An exposed stretch of β-strands poses an awkward chemical problem: a binder must satisfy backbone groups and charged side chains while also covering the hydrophobic patches between them. This site on a DUF3224 domain-containing protein from Dyadobacter presented that mixture to an antibody Fv. All structures and binding effects described here were predicted by computation, and none was measured.

Target sequence: MNLTASAVFHITDGYEESFSKIENGQKLTTGKFFIFYEGELSGESVVMELKNYLNDKKATVYGLERFTGEVAGKNGSFVLEHSGSFENGVITSTRKVVAGSGTNELAGIRGEAVFKSGESKEFHLTLNYSFIE

Starting design: VH: QVQLVQSGAEVKKPGSSVKVSCKASGYSINALNLSWVRQAPGQGLEWIGGINNPRKRTNYNAKFQGRVTITVDKSTTTAYMELSSLRSEDTAVYFCARIYFLALGILEFVWGQGTTVTVSS VL: DIQMTQSPSSLSASVGDRVTITCKASQSVNNNSAWYQQKPGKAPKFLIYAASNRASGVPDRFSGSGSGTDFTLTISSLQPEDFATYFCQQRRSFPWTFGQGTKLEIK

This is the structural model for those sequences.
């Protein structure tokens, strides 16, 4: 049975640095960001990202995020694997729960979310999830 | 809309303290990441310190670390900067500024209107 | 502390001119630099972050470039509302530091 949990999230701190850059603006970066969730996901997370910029307007994005808090009142933690792109200021990201990463009341959690940054300054996320026995 | 509204102008004597408030509206206080910056008359901008409330982290410019305290009152959604042992050199406009991430790696600053603090005998 | 040195300290220009302001960091700040516009009696306005990205609502005539220690703000065609003081800032490490400012005046 698939459940849903919706939240607004905020990026509360972070930085991004290049670790390989060539002429014409192509670069690889690493970033670390801290996220605070309010809603049916309620808690904090940290994400490490890698970005491959083809130019200043286009990149692919990969990352691992550990969430700690509550999902619909259940306490625990789990890891999201990020895969996405950045194009002209718009982020599109698929975030999949890493199997086996759930702890405490979130043990056995599975699911995913799709995130697209929009024109709203609020970031909204809906996790579609279930539990294995 | 996010707004930062600061307390009114203050006139202080040397050796006293001032406490400037910065009320945040339209934003969750639990996610507040806020800096204080001052500008003496005719001068540039100087970062005093900041508080990252969700990270439970406060950082101060070492120039001020013995004299400045930055706090947040969650019940009133208000941040405070208190500067003690005031000197005439502390005469400045004091700004609060909220750091706001529009997306991963994308920043925006929202500034309060400023609070003039005059230190004179 | 990382020092940010702006050049020039003041500049006179006419509407329609192209203007360039530079900022040099005393050590590498990677791309962790920003630019602000400030008019007298007002709070600074955020223009550029991460060296080259325009903040929301900033007109296309403003552009930023650079990395490491050398950063540039360019205004491609000055408008009457662009006469102000401009500051660069680094956010690589605490304390965050600003350049001394560049006052842009109408000729």

Numbering ran sequentially along each chain, not by an antibody scheme. Binder residues are marked VH or VL, and unmarked residues belong to the target. Each round was compared with the parent, the best design up to that point.

## Round 1: Both VH H2 and H3 loops

VH R55K+Y100H+L104F+G105K ranked worse than the starting design. In the parent, VH R55 formed a salt bridge with D13, VH Y100 hydrogen-bonded to the K121 backbone, and VH L104 lay against I11, F33 and E49. The variant could not be placed reliably. Extra bulk at VH 104 and 105 may have crowded CDR-H3, but no single replacement could be blamed.

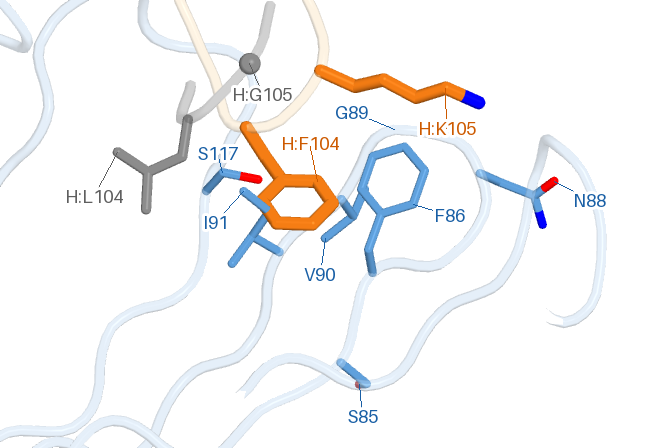
VH L104F+G105K is overlaid on the parent's pose near F86, I91 and S117, with old side chains gray, new ones orange and target residues blue. Dashes in these pictures mark polar contacts in a single prediction; the discussion ignores those that don't recur across predictions.

## Round 2: The CDR-H2 arginines and two other sites

VH Y27F+R55D+R57K with VL N31L was far inferior by the score. Both arginines had paired with D13, whereas VH Y27 and VL N31 only grazed the target. No dependable pose emerged, so repulsion between the new aspartate and D13 remained a plausible but unconfirmed cause.

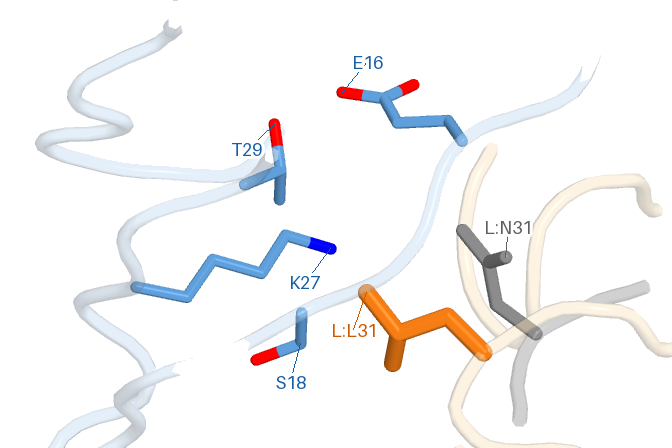
VL N31L is shown with E16, S18, K27 and T29.

## Round 3: Valine at VH 31

VH A31V left the ranking essentially unchanged, and the parent stayed. Valine rested on H10 as alanine had, while the hydrogen bond from VH S28 to E38 disappeared. The branched side chain apparently fitted without offering a net gain.

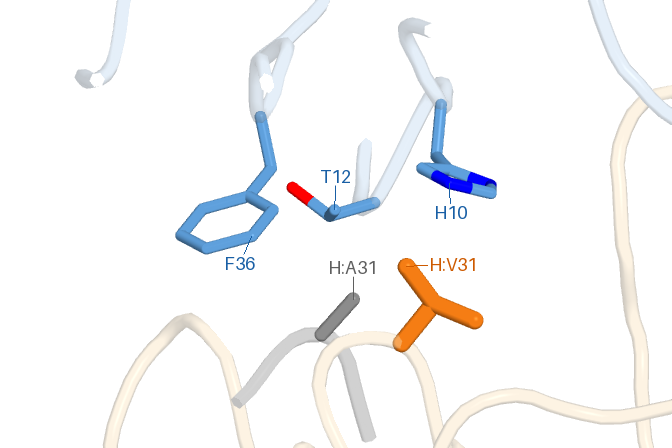
VH A31V is shown beside H10, T12 and F36.

## Round 4: VH 103 and VL 31

VH A103L with VL N31E ranked better and became the parent. Alanine had touched only I91, and the longer leucine also reached F123. VL N31 had merely brushed E16, whereas glutamate hydrogen-bonded to the side chain and backbone of S18 and formed a salt bridge with K21. Each replacement suited its surroundings, one hydrophobic and the other polar, but their contributions could not be separated.

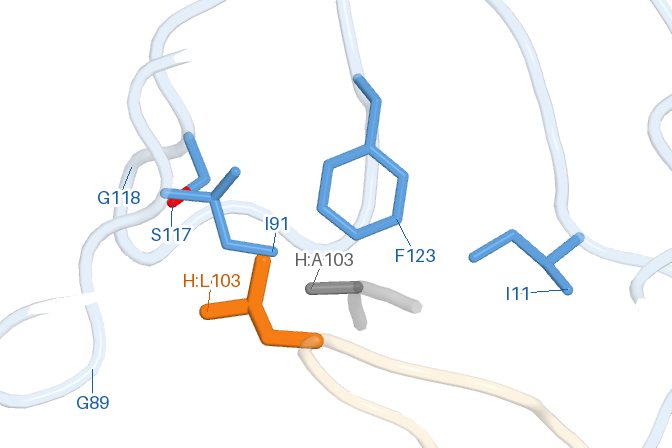
VH A103L is shown among I11, I91, S117 and F123.

## Round 5: Phenylalanine, glycine and prolines

VH S28F+L104G with VL N32P+R92P ranked worse. VH F28 traded the hydrogen bond to E38 for packing against H10, K121 and E122, and VH G104 gave up leucine's close contact with K51, F86 and I91. VL P92 could not keep arginine's salt bridge to E17. VL P32 hardly met the target, and its neighbours lost their hydrogen bonds to E17 and S18, perhaps because proline constrained the loop. These losses seemingly outweighed a new bond from VL R91 to the G14 backbone.

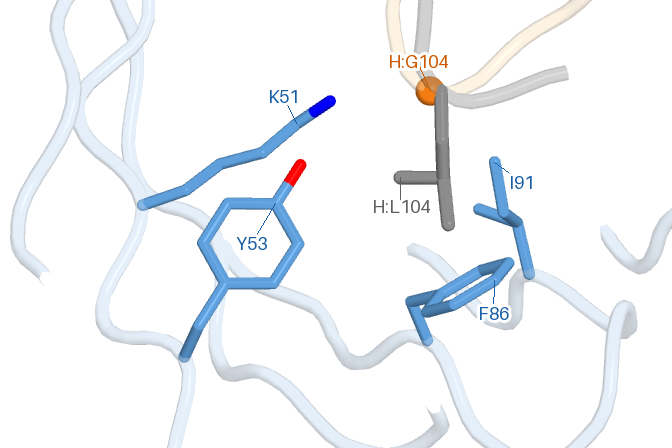
VH L104G is shown with K51, Y53, F86 and I91.

## Round 6: Alanine at VH 54

VH P54A was superior by the score and was carried forward. Alanine covered T12 and F36 just as proline had, and the only new interaction was a distant hydrogen bond from VH Q1 to K121. The local contacts did not explain the gain, although removing the proline ring may have let CDR-H2 relax.

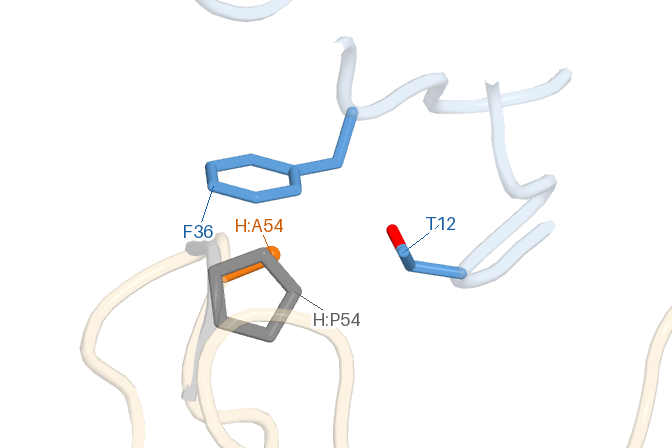
VH P54A is shown against T12 and F36.

## Round 7: VH 31 and VH 101

VH A31V+F101Y ranked about level with the parent and was not kept. Valine extended its packing from H10 to T12 and F36. Tyrosine added a hydrogen bond to D13 but lost phenylalanine's contact with G14. Elsewhere, VH Q1, VH S28 and VH N33 lost their hydrogen bonds, so gains and losses may have cancelled.

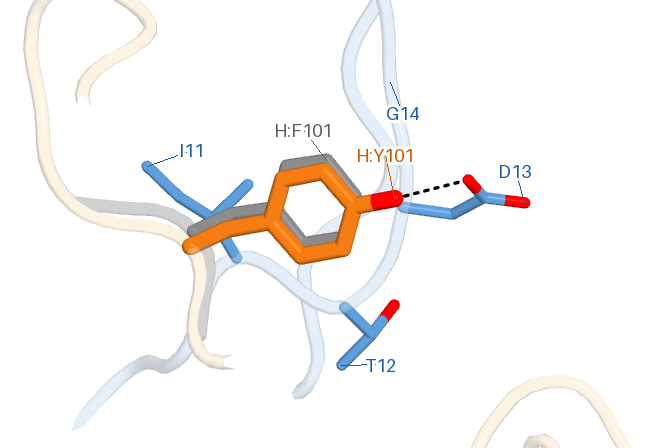
VH F101Y is shown along I11, T12, D13 and G14.

## Round 8: Arginine at VL 32

With VL N32R the design ranked better, giving a new parent. Asparagine had scarcely reached Y15, while arginine lay against Y15 and E17 and formed a salt bridge with the latter. VL R92 lost its own bridge to E17, so the advantage may have come from added packing or a better placed charge. At K121, a bond from VH Y27 to the backbone appeared as that from VH Q1 vanished.

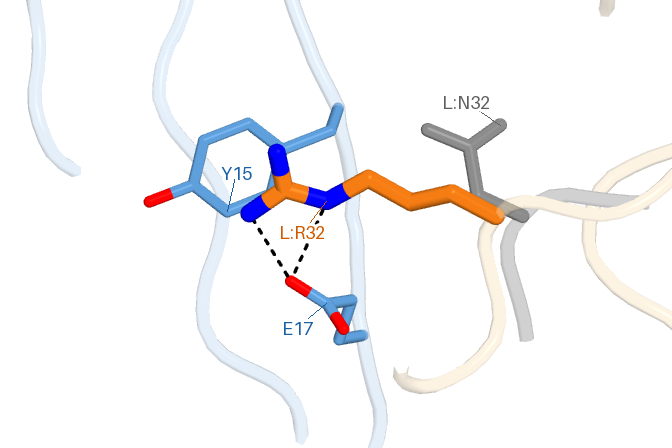
VL N32R is shown with Y15 and E17.

## Round 9: Asparagine at VH 28

VH S28N made no clear difference to the ranking, and the parent stood. Asparagine preserved serine's hydrogen bond to E38 and added contact with H10, but VH Y27 let go of K121. Either small polar side chain seemed adequate for E38.

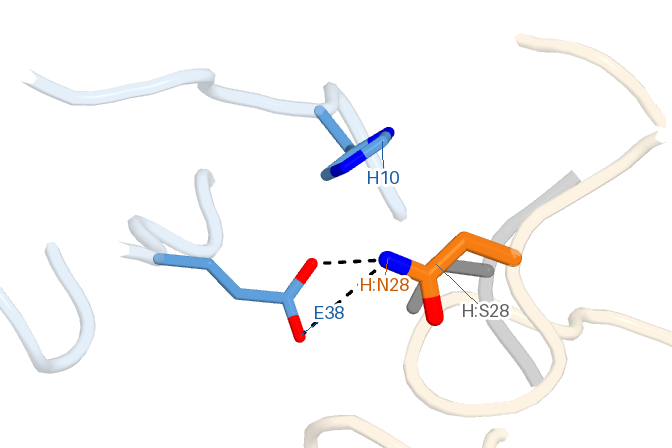
VH S28N is shown near H10 and E38.

## Round 10: Arginine at VH 31

VH A31R proved inferior by the score. Arginine kept the packing on H10, hydrogen-bonded to it and paired with E38. However, VH S28 lost its bond to E38, and VH Y27 lost its hold on K121. The long side chain probably competed with its neighbours, a reminder that a new salt bridge must be weighed against what it displaces.

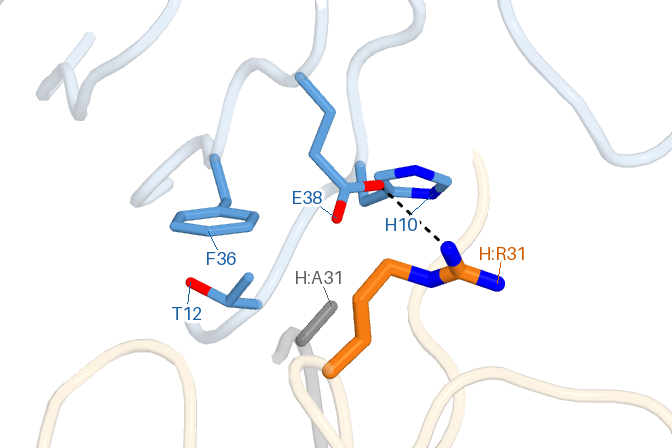
VH A31R is shown with H10, T12, F36 and E38.

## Round 11: VH 31 and VH 33

VH A31Y+N33D ranked worse. Tyrosine reached F36 as well as H10, but aspartate lost the bond that VH N33 had made to the T12 backbone. Unlike asparagine, a charged aspartate side chain cannot donate a hydrogen bond, which may explain that loss. VH Y27 also left K121, while VH R57 gained a bridge to D13. Tyrosine's bulk could equally have contributed to the decline.

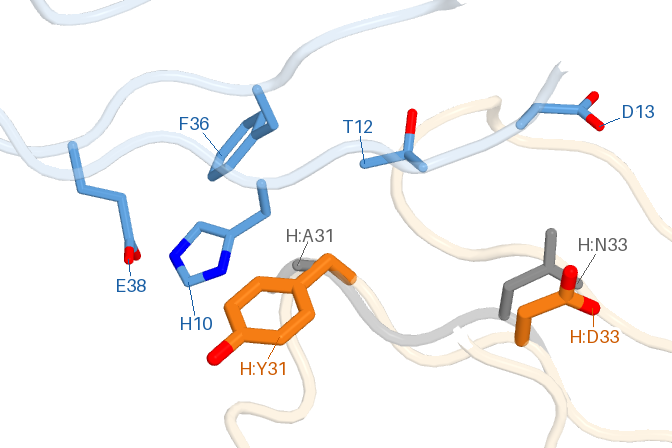
VH A31Y+N33D is shown with H10, T12, D13, F36 and E38.

## Round 12: Across the VH loops

VH S28N+A31V+K56R+L102G ranked better, and all four replacements entered the parent. VH N28 retained the bond to E38, and VH V31 covered H10, T12 and F36. VH R56 formed a salt bridge with E44, where lysine had made no lasting contact. VH G102 surrendered leucine's packing on K121, but VH Y100 gained bonds to H10 and the K121 backbone, and the VH L103 backbone bonded to E119. Glycine may thus have let CDR-H3 settle differently. The first two replacements had each been neutral alone in earlier parents, which hinted at a role for the other two without isolating either.

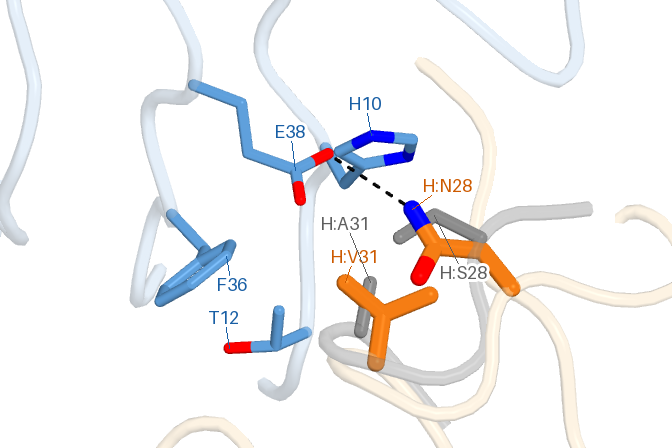
VH S28N+A31V is shown with H10, T12, F36 and E38.

## Round 13: VH 52 and VH 56

VH N52G+R56K ranked far worse. Glycine removed the hydrogen bond to the T12 backbone, and lysine did not keep the bridge to E44. VH A54 also slipped off T12, and VH Y100 lost its bond to H10 and its packing on K121. Since earlier parents had tolerated lysine, losing VH N52 was the likelier cause, though it was not tested alone.

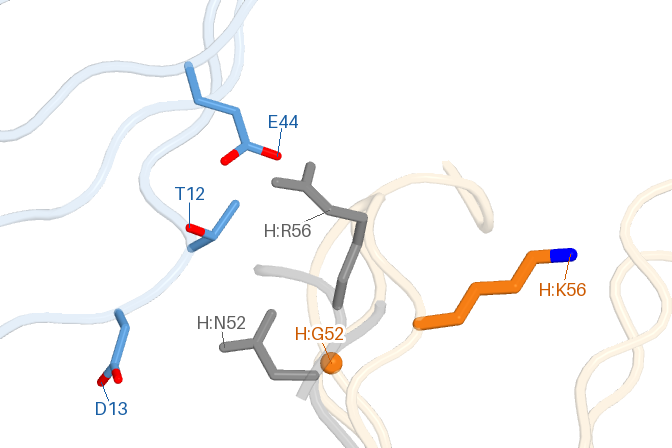
VH N52G+R56K is shown with T12, D13 and E44.

## Round 14: CDR-H2, CDR-H3 and CDR-L1

VH A54E+L104T with VL N30R+E31Y was greatly inferior by the score. In the parent, VH A54 sat against T12 and F36, VH L104 against F86, G89 and E119, and VL N30 against E17, while VL E31 bonded to S18. The variant gave no trustworthy pose. A charge at a packing position, reduced hydrophobic cover and loss of the S18 bonds were all possible causes.

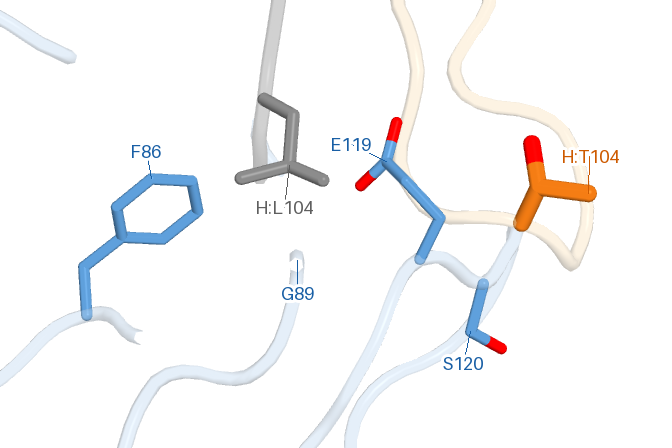
VH L104T is overlaid on the parent's pose near F86, G89, E119 and S120.

## What the predictions favored

The best design came from round 12 and ranked far better than the start, with a confidently predicted interface. It carried VH S28N+A31V+P54A+K56R+L102G+A103L and VL N31E+N32R.

Final design: VH: QVQLVQSGAEVKKPGSSVKVSCKASGYNINVLNLSWVRQAPGQGLEWIGGINNARRRTNYNAKFQGRVTITVDKSTTTAYMELSSLRSEDTAVYFCARIYFGLLGILEFVWGQGTTVTVSS VL: DIQMTQSPSSLSASVGDRVTITCKASQSVNERSAWYQQKPGKAPKFLIYAASNRASGVPDRFSGSGSGTDFTLTISSLQPEDFATYFCQQRRSFPWTFGQGTKLEIK

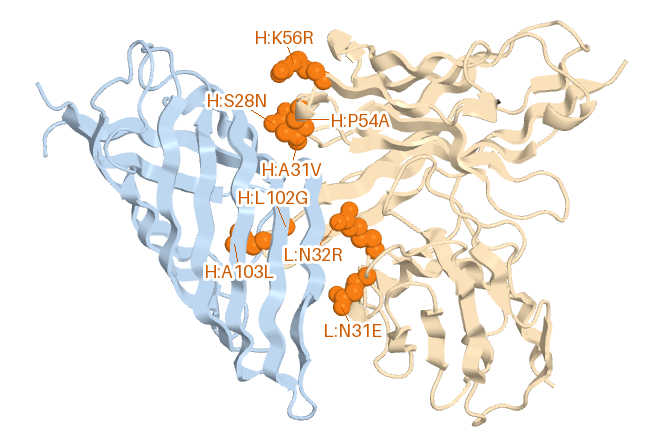
The final complex is shown with the target pale blue, the binder pale orange and side chains that differ from the start as orange spheres.

The predictions favored asparagines at VH 33 and 52 to bond with the T12 backbone, flanked by compact nonpolar residues at VH 31 and 54 and a small polar one at VH 28 for E38. In CDR-H3 they favored aromatic rings at VH 100 and 101 and leucines at VH 103 and 104 over the patch formed by F86, I91 and F123, with glycine accepted at VH 102. Complementary partners surrounded this core: VH R55 for D13, VH R56 for E44, VL R32 for E17, VH E108 for K121 and VL E31 for S18.

Designs ranked worse when they placed a large residue at VH 31, removed either asparagine facing T12, put acids at VH 54 or 55, replaced VH L104 or introduced prolines into the VL loops. Apart from VH A31R, those warnings came from combined replacements, so they marked changes to treat cautiously rather than individually established causes.